# Substitutions in a helical minibinder against a Lentisphaerota response regulatory domain

The starting design was an 81-residue minibinder whose three helices lay against a largely helical face of its target, a response regulatory domain-containing protein from Lentisphaerota. All structures and binding effects here came from computational prediction, not from experiments.

Target sequence: MQIWNWEDTVILIFEDNMDIATVMKHMLSHMFHEACVVTCNFADAENLVLAGDVELVLSDLNIDGHKGQGLDLIKAIRRIRPHTSPPIIVYTGLNSTDSTFAEAERFSDEIYEKSEIAIPQLCKAVYRLLKLRQR

Starting design: QDVLEEYYRFMSERFEAADDAAFDEFIDIFERHWEKHGIERFFEIFAENSNSSDSEEIERDFERLFIPVFAEAFEEWRRRQ

Computed backbone of the complex, before any changes:
């Protein structure tokens, strides 16, 4: 019985902090029986989504010192897949007073501050959004 | 490995009928165990392997850490159900 198997699709993690990315990758993989792909390369992230293999995106906003590159990614995803885009969770060190955060909130399904929520708690959002996608 | 199969089976049976609140409770329990026992040990393992690019070694070390913490949390959660 396939409870958590999303049929060879992946969770995309767009994150440049390798400690954080490694914990997220392995925790989500075991919690949901899902393959996770980590990248901090914008073009690689775009290409994965274009191929149609991504079932959920978990993105930071600032990548490799480029403020808002995660926002650029989620905007690109909505453009590439305007009616079939995967659910998007933002997990960022920015707070709600930052204009990049405010704009990302408009383009994401859920947004969380790294200072307020620990990585295991993201599993709640992942579970909810993956269930809604299956309906 | 066996605990993960029990988890997947249990979750399939309970979460087809249960709402998100049951899973949220499991995550709250898991986070408590993970923050107390898991996250410090993970960073120790990661530091010990900082020069290694062998993803299989990192995954094995993570599983050695993750599975016991997960099993304790799952057992506690199951008792509450």
């Amino acid at each position: 019985m396939q409870i958590w198997n999303w049929e060879d699709t992946v969770i995309l993690i767009f994150e440049d902090n390798m400690d954080i990315a490694t914990v997220m990758k392995h925790m989500l993989s075991h919690m949901f029986h899902e393959a996770c792909v980590v990248t901090c390369n914008f073009a690689d992230a775009e290409n994965l989504v274009l191929a149609g293999d991504v079932e959920l995106v978990l993105s930071d906003l600032n990548i490799d010192g480029h403020k808002g590159q995660g926002l650029d990614l989620i905007k690109a995803i909505r453009r590439i897949r305007p009616h079939t885009s995967p659910p998007i969770i933002v997990y960022t060190g920015l707070n709600s007073t930052d204009s990049t955060f405010a704009e990302a909130e408009r383009f994401s399904d859920e947004i969380y501050e790294k200072s307020e929520i620990a990585i295991p708690q993201l599993c709640k959002a992942v579970y909810r959004l993956l269930k809604l996608r299956q309906r | 490995q066996d605990v993960l199969e029990e988890y997947y089976r249990f979750m399939s049976e309970r979460f087809e009928a249960a709402d998100d609140a049951a899973f949220d409770e499991f995550i709250d329990i898991f986070e408590r165990h993970w923050e107390k026992h898991g996250i410090e040990r993970f960073f120790e393992i990661f530091a010990e392997n900082s020069n290694s690019s062998d993803s299989e070694e990192i995954e094995r070390d993570f599983e050695r850490l993750f599975i016991p913490v997960f099993a304790e949390a799952f057992e506690e959660w199951r008792r509450r159900q």

The binder's helix 2 ran across the target's Met27, Met31 and Pro120, with acidic side chains facing Gln121 and Lys124. Helix 1 reached the target's Trp4, Met31, His33 and Tyr127, while helix 3 lay along His26 and His30. Each mutant was built from the running best, initially this design, and compared with it. All substitutions were in the binder.

## F62L

Phe62, in helix 3, rested against the target's Val23 and His26. With leucine there, predicted affinity was essentially unchanged, and the running best stayed as it was. Leu62 kept only His26, suggesting that a smaller hydrophobic side chain sufficed.

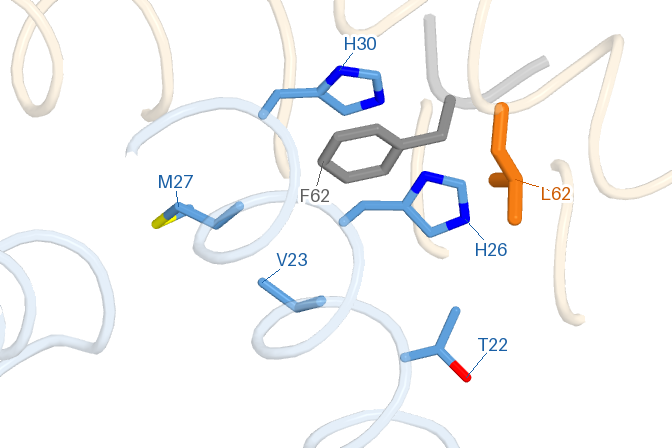
F62L near the target's Val23 and His26, with the old side chain gray, the new one orange and target residues blue. The close-ups each come from a single predicted structure, whose polar contacts are dashed; the text counts only contacts that most of the models share.

## Y7K/F23M

Tyr7, in helix 1, touched the target's Met31 and hydrogen-bonded to its backbone. Phe23, in helix 2, met the target's Phe32, Cys123 and Tyr127. The pair of substitutions was predicted to impair binding severely, and no reliable complex emerged. Lysine may have been a poor replacement for a ring beside methionine, although this mutant did not separate the two changes.

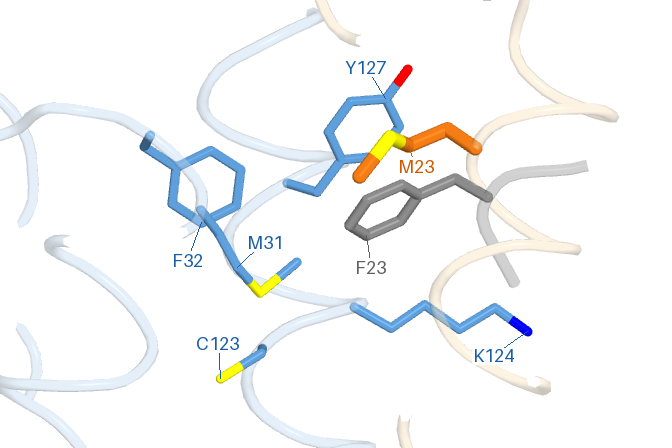
F23M with the target's Phe32, Cys123 and Tyr127.

## D24I/D28Y

In helix 2, Asp24 touched the target's Lys124, while Asp28 formed a salt bridge with that lysine and a hydrogen bond with Gln121. Predicted affinity was far lower, and the binder's placement was uncertain. Removing both negative charges probably left the lysine without a suitable partner.

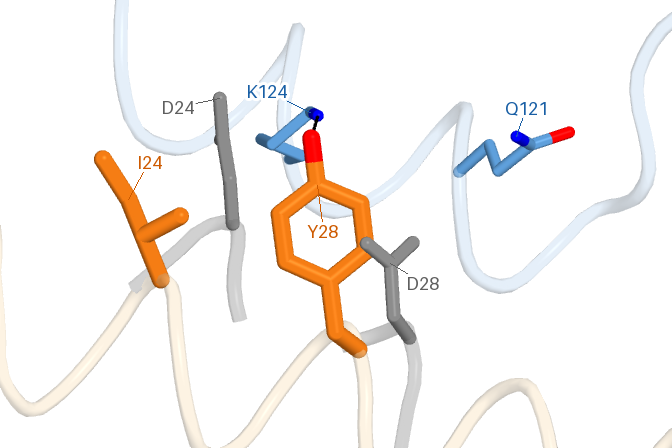
D24I and D28Y beside the target's Gln121 and Lys124.

## E59H/F70H

Both positions lay in helix 3, Glu59 against the target's His26 and Phe70 against its Met31. The two histidines were expected to reduce affinity sharply and gave no dependable binding mode. A more polar ring beside Met31 was a plausible cause, but it was not tested alone.

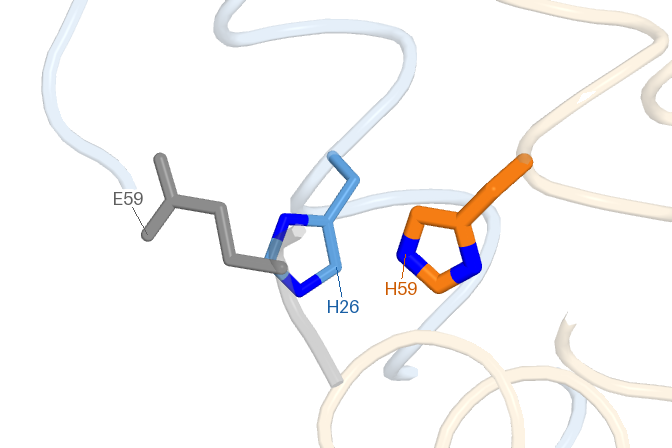
E59H near the target's His26, overlaid on the earlier design's pose.

## D24N/E59Q

This mutant turned two acids into amides: Asp24, next to the target's Lys124, and Glu59, next to its His26. Predicted affinity stayed about level, and the mutant was not carried forward. Both amides retained their neighbors, so neither charge appeared essential, at least while the binder's Asp28 remained.

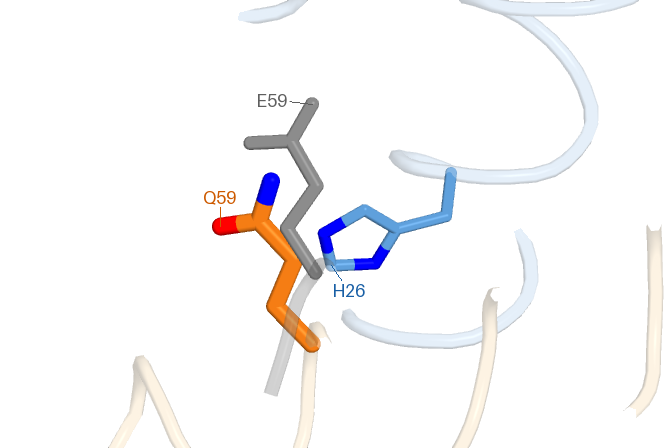
E59Q beside the target's His26.

## E31V/F62E

Glu31, in helix 2, lay against the target's Pro120 and Gln121 and hydrogen-bonded to the latter. Phe62 covered the target's Val23 and His26. Together the substitutions were predicted to impair binding. Val31 kept its neighbors but could not form the hydrogen bond, and the binder's Asp28 also lost its bond to Gln121. Glu62 hydrogen-bonded to His26 but left Val23. That new bond apparently did not offset the losses.

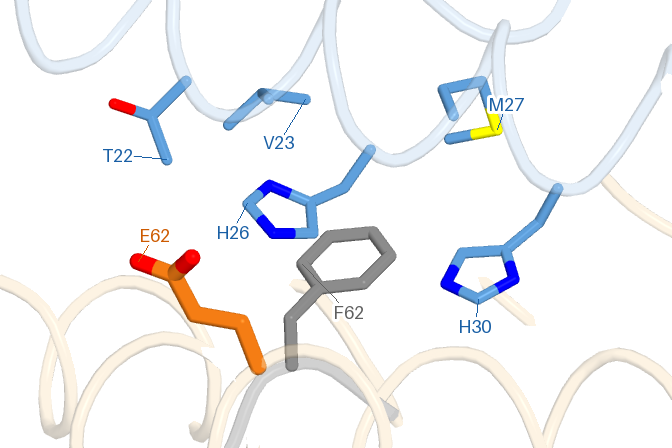
F62E among the target's Val23, His26 and His30.

## F23R/I27K

In helix 2, Phe23 touched the target's Phe32, Cys123 and Tyr127, and Ile27 sat among Met31, Gln121, Cys123 and Lys124. Predicted affinity fell steeply, with no trustworthy complex. Placing positive charges on a largely hydrophobic patch, close to the target's own lysine, was probably costly.

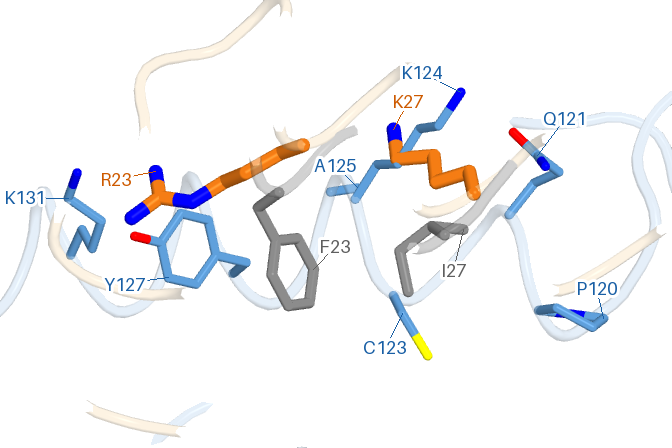
F23R and I27K near the target's Cys123, Lys124 and Tyr127, overlaid on the earlier design's pose.

## D28S/F66L

Asp28 bonded to the target's Gln121 and Lys124, and Phe66, in helix 3, leaned on its His30. This mutant was expected to reduce affinity greatly. Ser28 only grazed its former partners, whereas Leu66 reached the target's His26, Met27 and His30. The binder's Phe23 and Ile27 also lost touch with Cys123. The missing salt bridge was a likely contributor, though F66L could not be cleared.

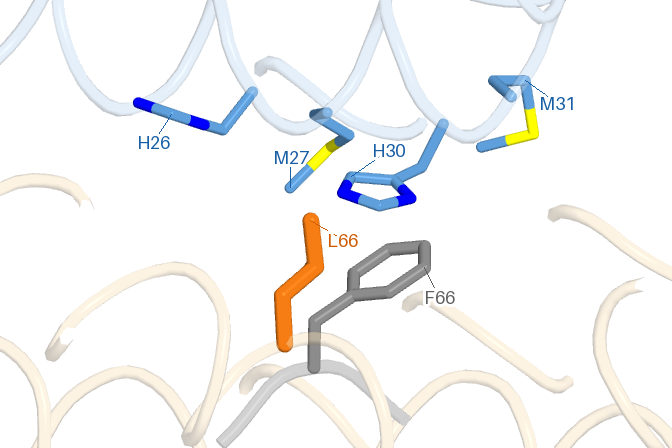
F66L with the target's His26, Met27 and His30.

## F42I/E59Y

Phe42, in helix 2, contacted the target's Val23, and Glu59 its His26. The substitutions made little difference to predicted affinity and were not kept. Ile42 scarcely reached Val23, while Tyr59 stayed against His26. Both positions seemed tolerant, unless opposing effects canceled.

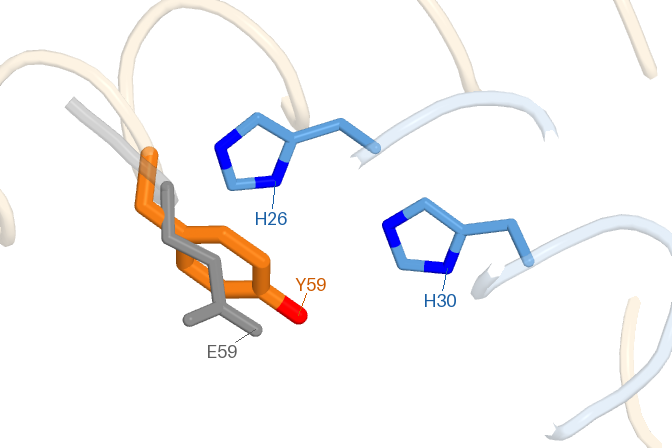
E59Y near the target's His26 and His30.

## Y8T/F26V

Tyr8, in helix 1, hydrogen-bonded to the backbone of the target's His30 and touched His33. Phe26, in helix 2, met the target's Met31. Predicted affinity was much lower, and the binder could not be placed with confidence. The short, β-branched replacements probably lacked the rings' reach and may also have weakened their helices.

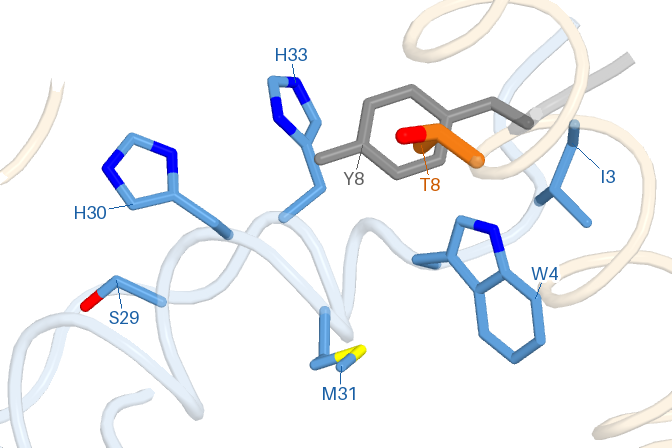
Y8T near the target's His30 and His33, overlaid on the earlier design's pose.

## F43R

Phe43, in helix 2, had no consistent contact with the target. Arginine there was predicted to impair binding heavily, even though it formed a salt bridge with the target's Glu116. The contacts did not explain this; the phenylalanine may have supported the binder's own fold.

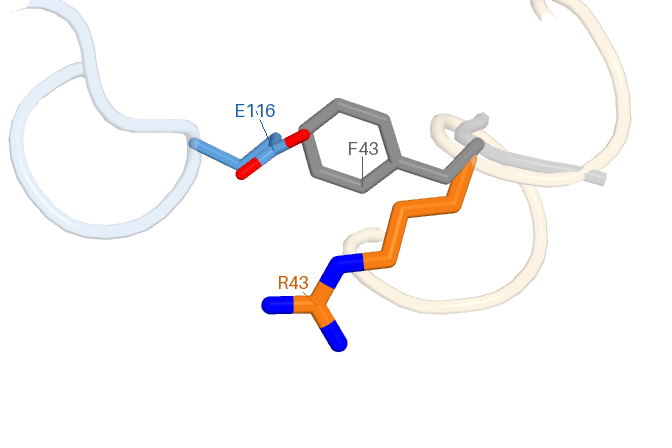
F43R and the target's Glu116, with the old binder overlaid on the new pose.

## I27D/E31H

Ile27 lay between the target's Met31 and the stretch from Gln121 to Lys124, while Glu31 touched Pro120 and hydrogen-bonded to Gln121. A large drop in affinity was predicted, and no convincing complex formed. As with lysine earlier, a charge at position 27 probably suited the hydrophobic surroundings poorly, though both mutants carried a second substitution.

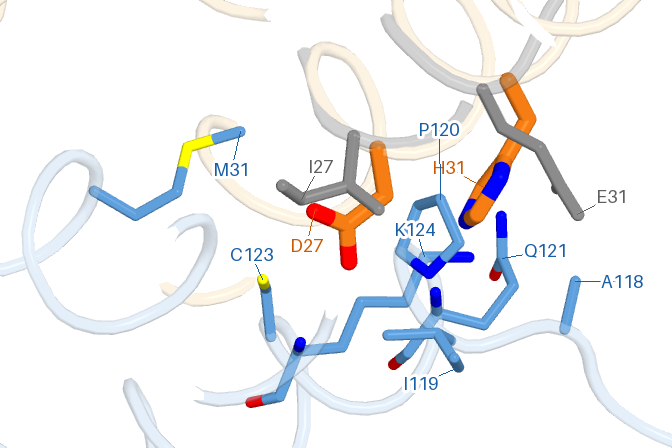
I27D and E31H near the target's Met31, Pro120 and Gln121, overlaid on the earlier design's pose.

## F23I/F62Q

Phe23 faced the target's Phe32, Cys123 and Tyr127, and Phe62 its Val23 and His26. Replacing both was expected to reduce affinity drastically, leaving the binding mode unresolved. Branched isoleucine may have fitted badly at 23, or polar glutamine may have failed where leucine had sufficed.

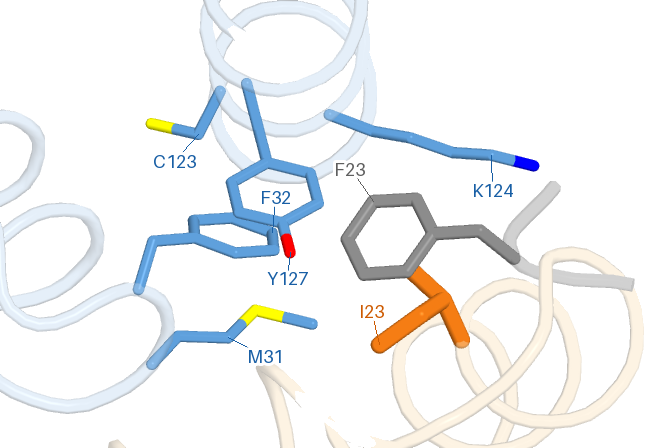
F23I with the target's Phe32, Cys123 and Tyr127.

## Y8L

Here Tyr8, which touched the target's His33 and hydrogen-bonded to the His30 backbone, was changed alone. Predicted affinity was lower. Leu8 rested against His30 but lost both the hydrogen bond and His33, suggesting that tyrosine's length and hydroxyl offered something a simple hydrophobic group could not.

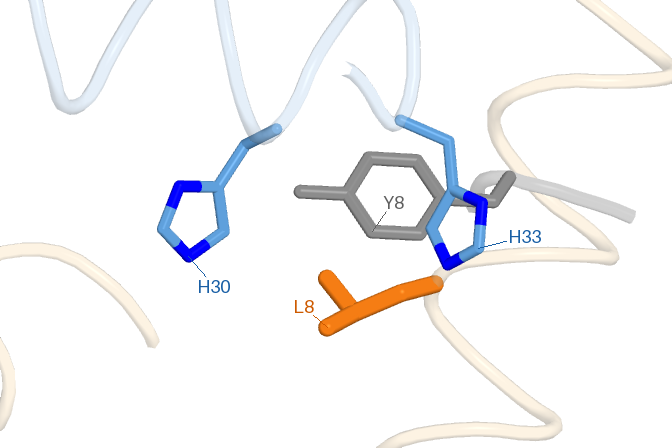
Y8L beside the target's His30 and His33, with the old binder overlaid on the new pose.

## F46K

Phe46, in helix 2, lay against the target's Asp19. Lysine was predicted to improve binding, and this mutant became the running best. Lys46 kept the contact and added a salt bridge, so the gain probably came from giving the acid a complementary charge. Elsewhere, the binder's Phe23, Trp34 and Phe62 picked up the target's Met31, Val23 and Thr22, respectively, while Phe66 left His30.

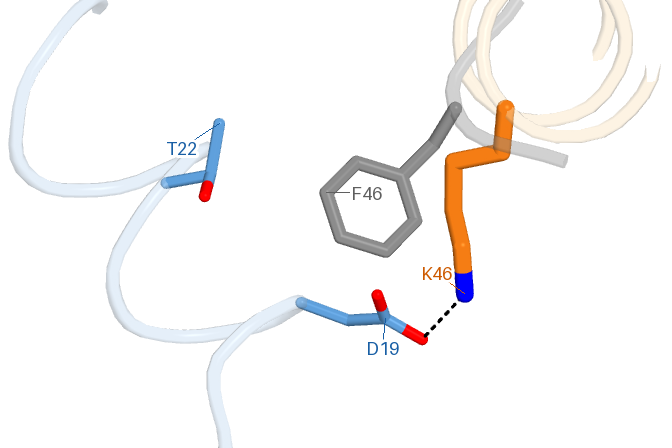
F46K near the target's Asp19 and Thr22.

## E16L/F23M

Glu16, in helix 1, had no lasting target contact. In the running best, Phe23 touched the target's Met31, Phe32, Cys123, Lys124 and Tyr127. Predicted affinity was higher, and both substitutions were carried forward alongside F46K.

Leu16 also made no lasting contact, and Met23 kept only Met31 and Tyr127. However, the binder's Phe15 and Arg14 gained contact with Tyr127, and the Arg14 backbone hydrogen-bonded to the target's Lys131. Helix 1 may have settled more favorably, but neither substitution could be credited alone. Methionine's acceptability here pointed toward Y7K as the earlier liability in Y7K/F23M.

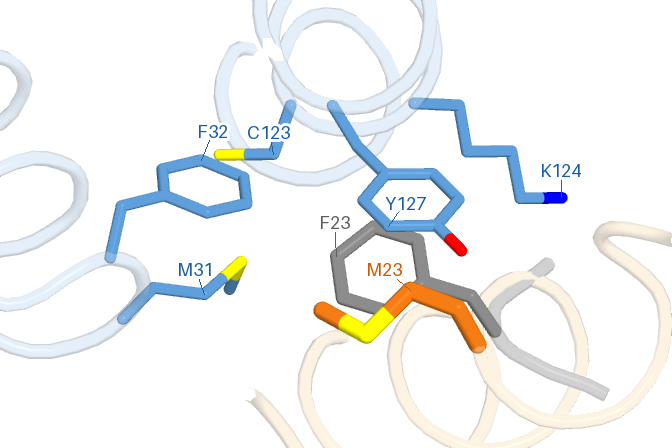
F23M with the target's Met31, Phe32 and Tyr127.

## I58L/F74Y

Neither Ile58 nor Phe74, both in helix 3, touched the target consistently. These conservative substitutions were predicted to impair binding severely. The new side chains made no stable target contacts either, but the binder's Arg14 lost its interactions with the target's Tyr127 and Lys131, despite new hydrogen bonds elsewhere. Altered packing within the binder was a possible indirect cause.

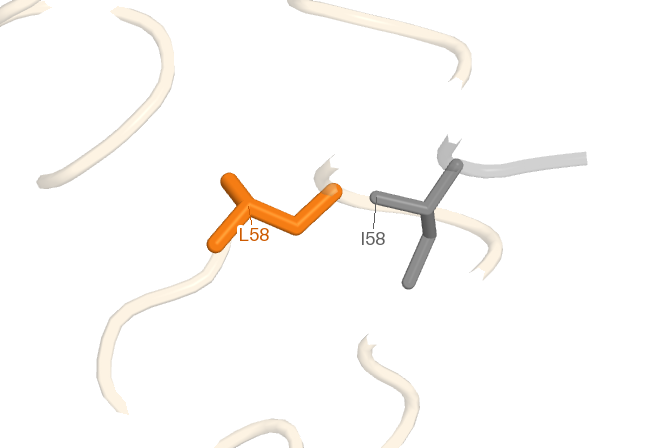
I58L, with no target residue close enough to be drawn.

## E31D

Glu31 still touched the target's Pro120 and hydrogen-bonded to Gln121. Shortening it by one methylene was expected to reduce affinity. Asp31 preserved these interactions, so the local contacts did not explain the result. Farther away, the binder's Arg14 and Ala17 lost backbone hydrogen bonds to the target's Lys131, perhaps because the shorter side chain shifted the binder.

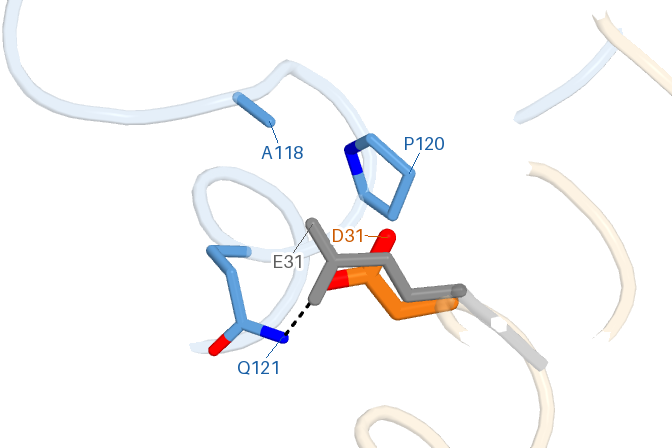
E31D beside the target's Pro120 and Gln121.

## Y7V/F43I

Tyr7 lay against the target's Met31 and hydrogen-bonded to its backbone, while Phe43 only brushed Asp19. Predicted affinity was far lower, and no reliable pose was found. Valine could not supply the hydrogen bond, and isoleucine may have disturbed the binder's fold. Both positions had fared badly before, so the cost could not be assigned to one.

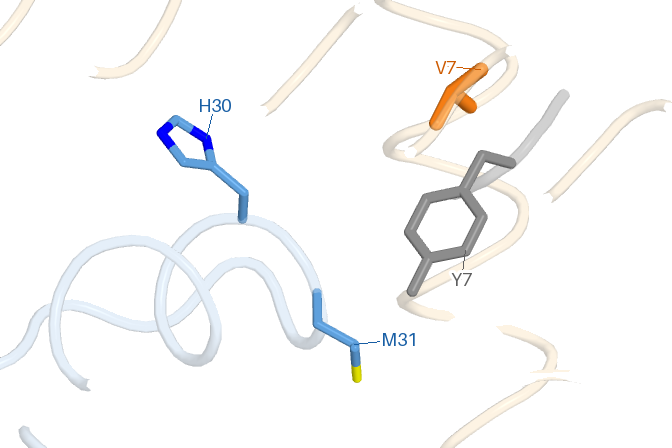
Y7V near the target's His30 and Met31, overlaid on the earlier design's pose.

## The final design

The best design overall was E16L/F23M/F46K, which had a confidently modelled interface and higher predicted affinity than the start.

Final sequence: QDVLEEYYRFMSERFLAADDAAMDEFIDIFERHWEKHGIERFFEIKAENSNSSDSEEIERDFERLFIPVFAEAFEEWRRRQ

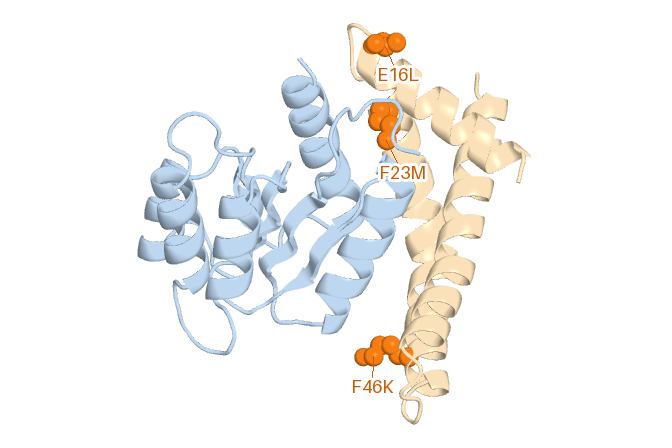
The whole final complex, with the target pale blue, the binder pale orange and side chains that differ from the start as orange spheres.

## What the predictions favor against this target

The predictions favored a hydrophobic center over the target's Met27, Met31, Pro120 and Cys123. In the final binder this came from Met23, Ile27, Phe30, Trp34, Phe66 and Phe70, although several were never varied and most others only in pairs. Position 23 accepted phenylalanine or methionine, and position 62 phenylalanine or leucine. Tyrosine was preferred at 7, where it bonded to the target's Met31 backbone, and at 8, beside His33.

Around that center, the predictions favored complementary polar groups on the binder: lysine at 46 for the target's Asp19, aspartate at 28 for Lys124 and Gln121, and full-length glutamate at 31 for Gln121. The best design also held the target's Tyr127 and Lys131 through the end of helix 1 and the following loop. Binder positions 24, 42 and 59 appeared more permissive.

The predictions argued against charges at binder positions 23 and 27, polar replacements at 62 and 70, and shorter side chains at 7, 8, 28 and 31, with the caveat that much of this evidence came from paired substitutions. They also favored retaining Phe43 and the Ile58/Phe74 pair, since changing residues with little or no target contact still sharply lowered predicted affinity.